Mutating a minibinder against a chitin-binding type-2 domain-containing protein

The target is a chitin-binding type-2 domain-containing protein from Eubrachyura.

Target sequence: MKWSLVLAAVFLMAAPSIQDPVQCASEISSQCPPPGYEGDPVYFAVPEHCSMYCECSNGVAWQFSCPPGTLYDALSKECKFEYDVDCGARPNP

Starting binder sequence: GVEFEVKARKDGRRYLLMKLNGDVYLYRVEGDRMTVVRYIPATMPAEVTRDIVRRILRYFSRLQ

However plausible they seem, all structures and binding effects described here are computed predictions, not measurements.

1. Does Met44→Arg + Tyr59→Phe cost the binder anything in binding to the target? Yes, predicted binding falls, so the starting design remains the parent sequence, the best so far. The binder's loop residue Met44 lies against target Pro21, Trp62 and Phe64. Arginine keeps Phe64 but trades the other two for target Val22 and a hydrogen bond to the Gln63 backbone. In the binder's helix, Phe59 meets target Asp40 and Pro41 as tyrosine does. Putting a charge on a hydrophobic patch is the likelier cause, though either mutation could contribute.

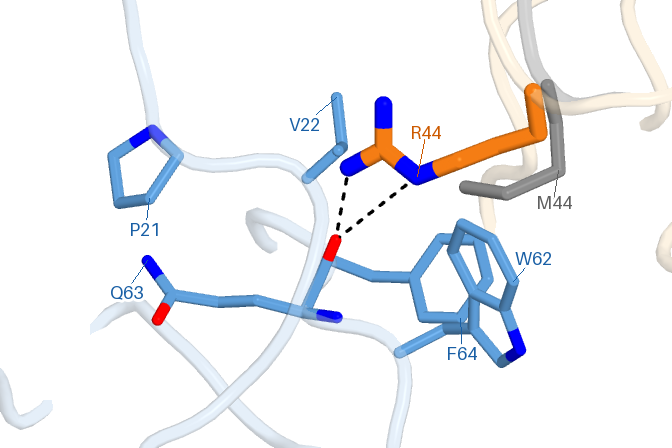
Met44→Arg near target Pro21, Val22, Trp62, Gln63 and Phe64, with the old side chain gray, the new one orange and target residues blue. Only one of the repeated predictions is pictured each time, with dashes for its possible hydrogen bonds; only those that persist from model to model count as bonds in the text.

2. Is Arg38→Leu + Arg55→Asp favourable or unfavourable for binding? Strongly unfavourable in the prediction, and the pair is dropped. In the parent sequence, Arg38 on the fourth strand hydrogen-bonds to target Tyr43 and the Lys77 backbone, while Arg55 in the helix bonds to the backbone of target Tyr37 and Gly39. The variant cannot be placed reliably on the target, perhaps because neither new side chain can donate those bonds.

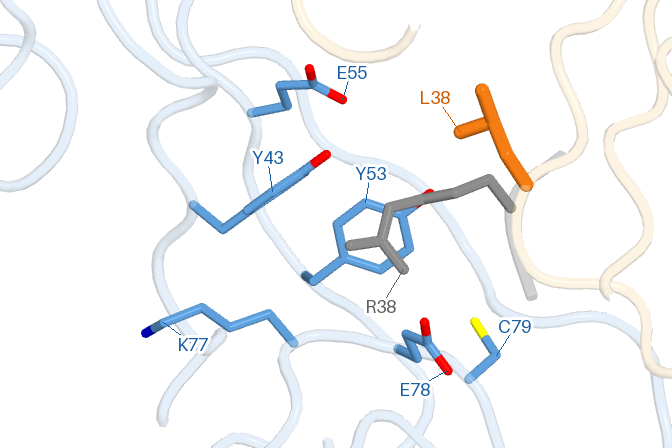
Arg38→Leu, overlaid on the earlier design's pose, near target Tyr43, Tyr53, Lys77 and Glu78.

3. Should Val36→Pro + Phe60→Tyr be considered a downgrade from the parent sequence? No, it is a predicted upgrade, and both mutations carry forward. On the binder's fourth strand, Val36 touches target Pro67, whereas proline also reaches Thr70 and Phe81. Binder loop residue Phe60 has no lasting contact, but tyrosine's hydroxyl bonds to target Glu78. Broader packing, the new bond or both may account for the gain.

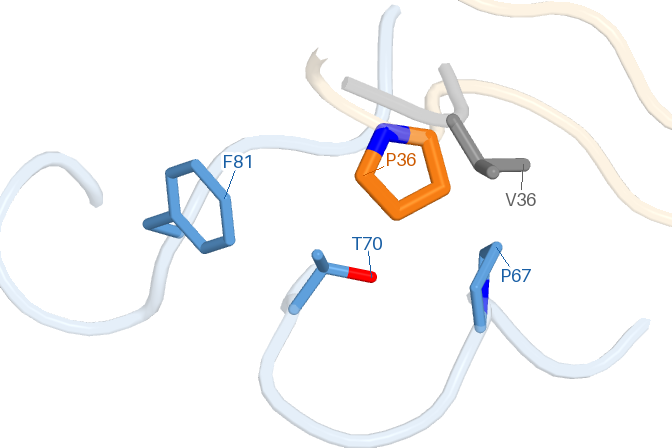
Val36→Pro beside target Pro67, Thr70 and Phe81.

4. Where does Tyr15→Glu + Arg55→Pro belong: stronger binder, weaker binder or no change? A much weaker binder, as modelled, so it is discarded. Tyr15, on the binder's second strand, hydrogen-bonds to target Glu78, which a glutamate would probably repel. Proline cannot make Arg55's bonds to the target backbone and may distort the helix. These are inferences, since the variant has no dependable bound structure.

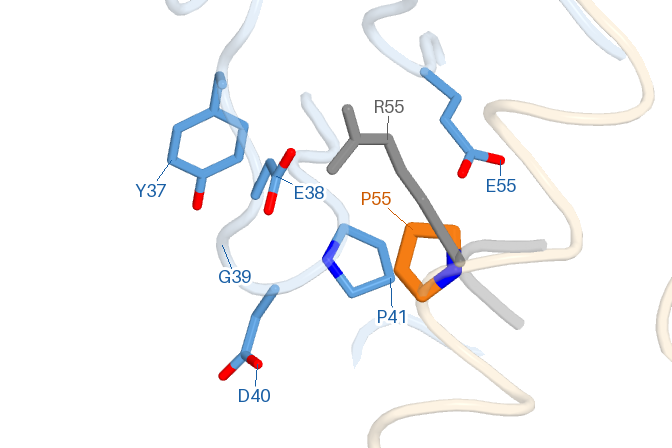
Arg55→Pro, overlaid on the earlier design's pose, near the target loop from Tyr37 to Pro41.

5. Does Thr35→Leu + Arg55→Lys cost us any binding? No, predicted binding holds about level, and the parent sequence stays. On the binder's fourth strand, Leu35 keeps threonine's contact with target Phe81 and adds Lys80, while binder Pro36 leaves Phe81. Binder Lys55 retains the bond to target Tyr37's backbone but loses that to Gly39. Another long, positive side chain seems tolerable here, although leucine could be masking a loss.

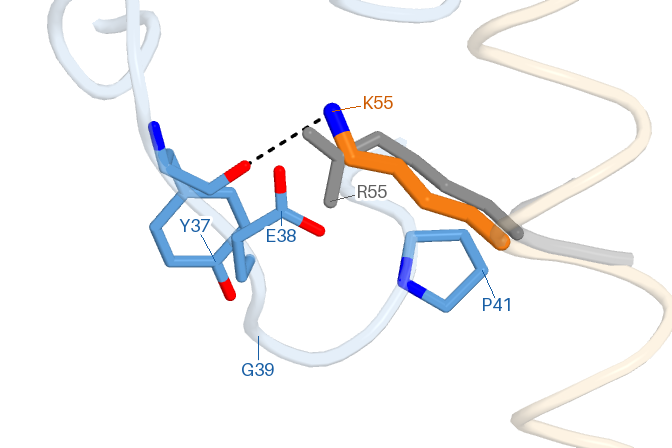
Arg55→Lys beside target Tyr37, Glu38, Gly39 and Pro41.

6. Is Arg55→Trp + Tyr60→Lys favourable or unfavourable for binding? Unfavourable, by prediction, and neither mutation is kept. Binder Trp55 rests on target Asp40 and Pro41 without arginine's backbone bonds, and binder Tyr59 loses those same partners, suggesting that the bulky ring displaces it. Binder Lys60 also gives up tyrosine's bond to target Glu78, so both positions may share the blame.

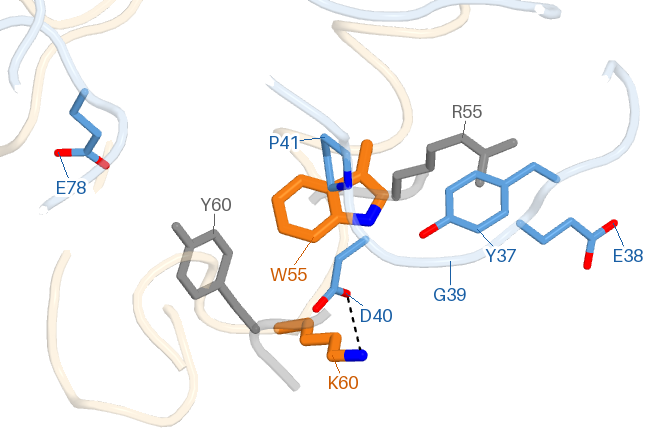
Arg55→Trp + Tyr60→Lys with target Tyr37 through Pro41 and Glu78.

7. Would Ile40→Leu count as a downgrade from the parent sequence? No, it is predicted to be essentially a lateral move, and isoleucine stays. Either side chain reaches from the binder's fourth strand to target Phe64. That ring appears to accept an aliphatic partner of this size with either branching pattern.

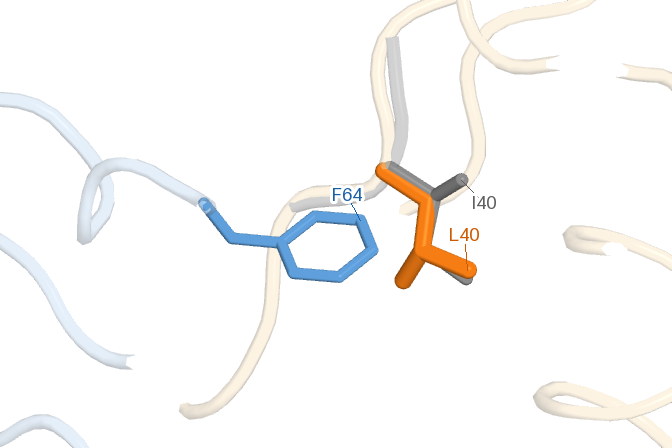
Ile40→Leu beside target Phe64.

8. Which bin suits Met44→Phe: stronger binder, weaker binder or no change? No real change is predicted, so methionine remains. Phenylalanine covers the same target residues, Pro21, Trp62 and Phe64, although neighbouring binder Pro45 loses touch with Trp62. Together with step 1, this suggests that the loop position suits a hydrophobic side chain but gains nothing from an aromatic one.

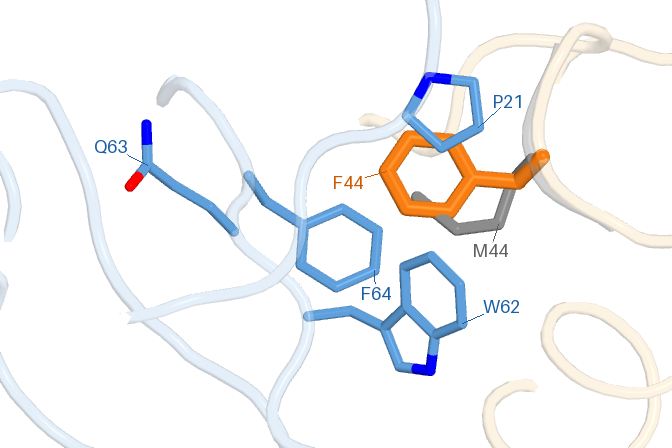
Met44→Phe beside target Pro21, Trp62, Gln63 and Phe64.

9. Is there a cost in binding for Arg38→Ile + Asp51→Ile? Yes, a large predicted loss, and the pair is set aside. Isoleucine can replace neither binder Arg38's hydrogen bonds to target Tyr43 and Lys77 nor the bond from Asp51, in the binder's helix, to target Ser57. No trustworthy placement emerges for the variant, but as in step 2, removing polar anchors is a plausible cause.

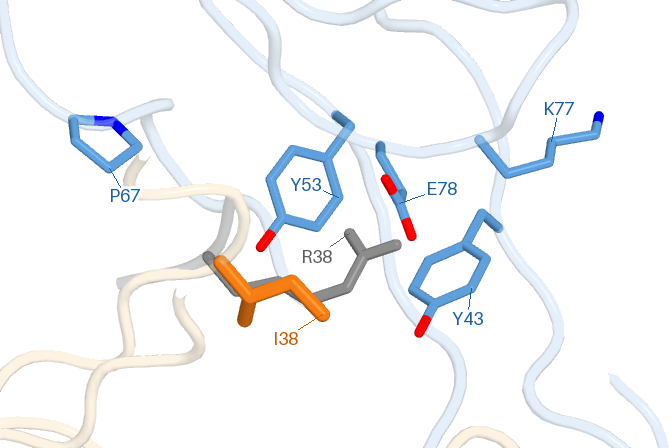
Arg38→Ile, overlaid on the earlier design's pose, near target Tyr43, Tyr53, Lys77 and Glu78.

10. Is Tyr39→Leu + Arg55→Pro favourable or unfavourable for binding? The computed effect is unfavourable, leaving the parent sequence unchanged. On the binder's fourth strand, Leu39 preserves tyrosine's contact with target Pro67. Binder Pro55, however, only grazes target Pro41 and loses the bonds to Tyr37 and Gly39, while binder Met44 and Pro45 come away from target Trp62. Proline in the helix is the stronger suspect, though it is not tested alone.

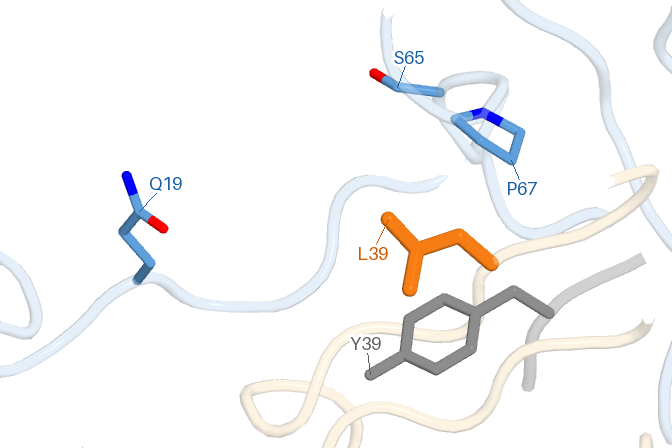
Tyr39→Leu beside target Gln19, Ser65 and Pro67.

11. Should we regard Tyr39→His as a downgrade? No, it is an upgrade in predicted binding and joins the parent sequence. Histidine sits against target Pro67 just as tyrosine does, and binder Pro36 loses its contact with target Phe81. The gain belongs to this single mutation to a smaller polar ring, but the contacts do not explain it.

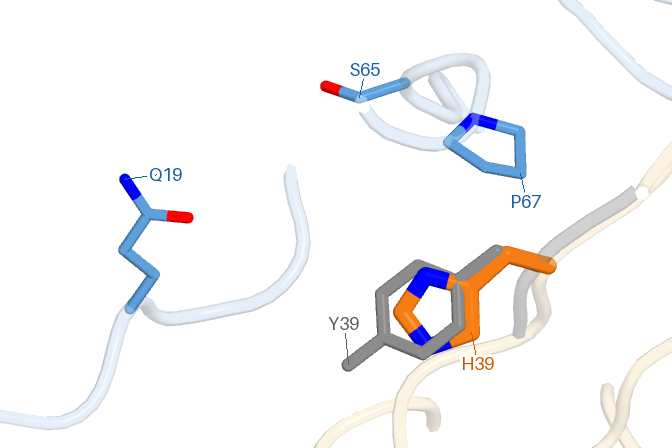
Tyr39→His beside target Gln19, Ser65 and Pro67.

12. Does Arg28→His + Arg38→Ser sort as a stronger binder, a weaker binder or no change? A weaker binder is predicted, so both arginines stay. Arg28, on the binder's third strand, forms a salt bridge with target Glu78 that histidine loses. Binder Ser38 merely brushes target Tyr53 and Pro67, apparently too short to bond with Tyr43 and Lys77. Binder Arg13 takes up a bridge to target Glu78, which does not seem to compensate.

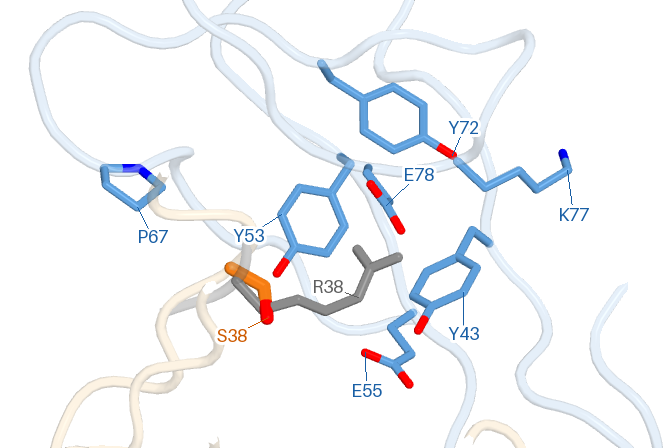
Arg38→Ser near target Tyr43, Tyr53, Pro67, Lys77 and Glu78.

13. Does Asn21→Asp + Leu63→Ile cost us anything in binding? No, it gains predicted binding and becomes the parent sequence. Both positions lie in binder loops, and neither makes sustained contact with the target before or after mutation. An indirect effect of charge or loop shape is possible, but the contacts offer no explanation and cannot single out either mutation.

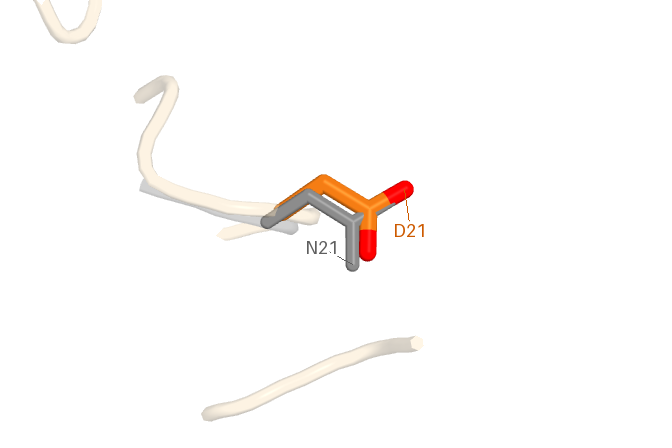
Asn21→Asp, with no target residue near enough to draw.

14. Is Arg33→Asn favourable or unfavourable for binding? Unfavourable, as modelled, and arginine is retained. Arg33, on the binder's fourth strand, just skims target Tyr83, and asparagine loses that touch. Meanwhile binder Tyr60 and Arg62 regain links to target Glu78 and Asp40, respectively, which the parent sequence now lacks. So small a loss of contact does not readily explain the decline.

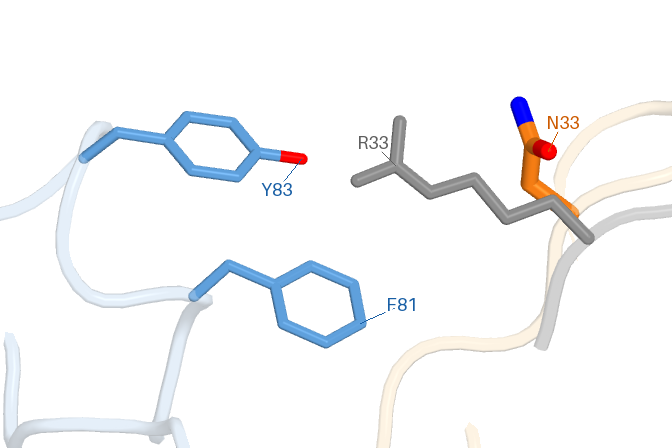
Arg33→Asn near target Phe81 and Tyr83.

15. Is Val29→Ile to be considered a downgrade from the parent sequence? Yes, a predicted downgrade, so valine stays. Neither side chain on the binder's third strand engages the target steadily. Binder Pro36 even gains target Thr70 and Phe81, and binder Tyr60 bonds to target Glu78. The interface gives no reason for the loss; the extra bulk may disturb the binder's own packing.

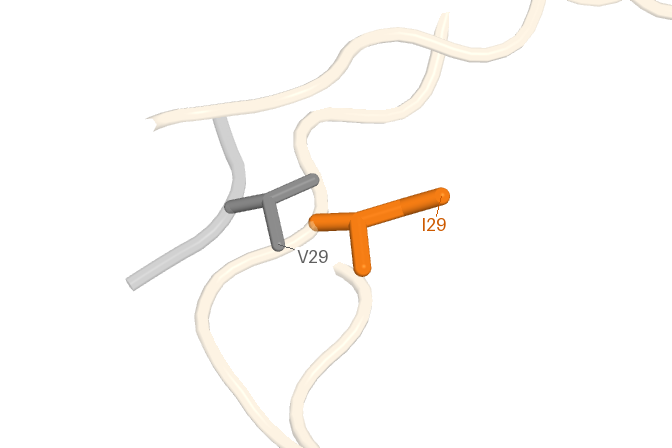
Val29→Ile, with no target residue near enough to draw.

16. Into which bin does Pro36→Tyr + Pro45→Tyr fall: stronger binder, weaker binder or no change? A far weaker binder is expected, and both prolines are kept. On the binder's strand, Tyr36 still meets target Pro67, and in its loop Tyr45 still meets target Pro21 and Trp62. Unchanged partners leave the drop unexplained, though proline's compactness or rigidity may matter at one or both sites.

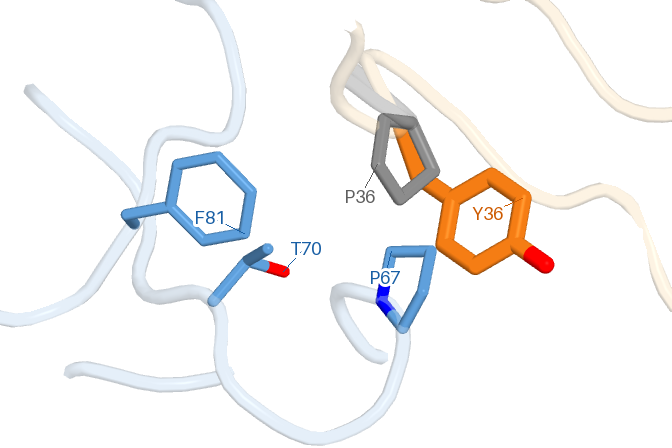
Pro36→Tyr beside target Pro67, Thr70 and Phe81.

17. Do we give up any binding with His39→Tyr + Tyr59→Phe? Yes, predicted binding declines, and the parent sequence stands. Binder position 39 keeps target Pro67, and position 59 keeps target Asp40 and Pro41, so these contacts reveal little. Undoing step 11 could be enough to explain the loss. Tyr59→Phe also features in the decline at step 1, but its own effect is unknown.

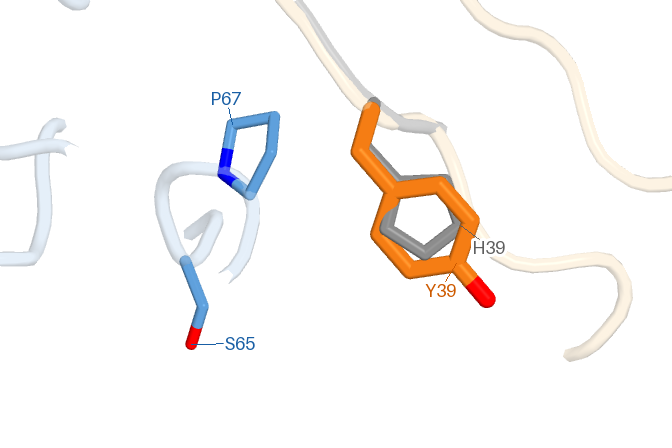
His39→Tyr beside target Ser65 and Pro67.

18. Is Glu47→Leu + Ile52→Leu favourable or unfavourable for binding? The prediction is unfavourable, and neither helix mutation is adopted. Binder Glu47 lightly touches target Asn58, a contact leucine loses, while binder Leu52 lies against target Glu55 and Phe64 as isoleucine does. The lost charge or an altered fit could be responsible, but the contacts do not settle it.

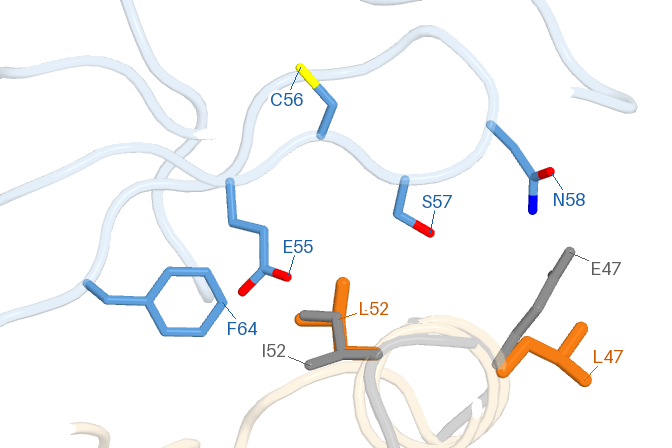
Glu47→Leu + Ile52→Leu near target Glu55, Ser57, Asn58 and Phe64.

The best design overall comes from step 13. It carries Asn21→Asp + Val36→Pro + Tyr39→His + Phe60→Tyr + Leu63→Ile, has a confidently modelled interface and is predicted to bind far better than the starting design.

Final binder sequence: GVEFEVKARKDGRRYLLMKLDGDVYLYRVEGDRMTPVRHIPATMPAEVTRDIVRRILRYYSRIQ

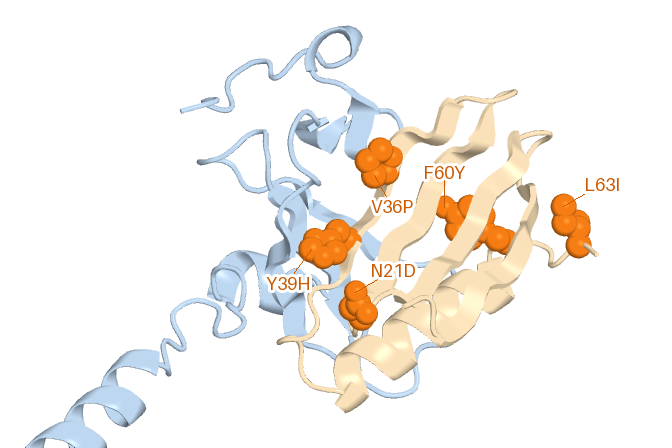
The final complex, with the target pale blue, the binder pale orange and side chains that differ from the start as orange spheres.

The predictions favour a binder whose fourth strand pairs with the target, backbone to backbone, through binder Val37 and target Cys79. Along that strand they favour Pro36 and His39 against target Pro67, and a long hydrogen-bond donor, Arg38, reaching target Tyr43 and Lys77. Binder Tyr15 and Arg28 supply a hydroxyl and a positive charge for target Glu78.

The target's hydrophobic patch of Pro21, Trp62 and Phe64 takes nonpolar side chains at binder positions 40, 41, 44, 45, 48 and 52, with leucine tolerated at 40 and phenylalanine at 44. The acidic target loop from Tyr37 to Pro41 is met by binder Arg54, Arg55, Arg58 and Tyr59, and a long, positive donor appears preferred at 55.

The predictions disfavour variants with short or aliphatic residues at binder position 38, aspartate, proline or tryptophan at 55, arginine at 44, or tyrosines at 36 and 45, although all this evidence comes from paired mutations. They also favour keeping binder Val29 and Arg33, and the Asp21 and Ile63 pair, despite little or no target contact. Extra contacts alone are a poor guide: the bond from binder Tyr60 to target Glu78 appears in several variants predicted to be weaker and is absent from the best design.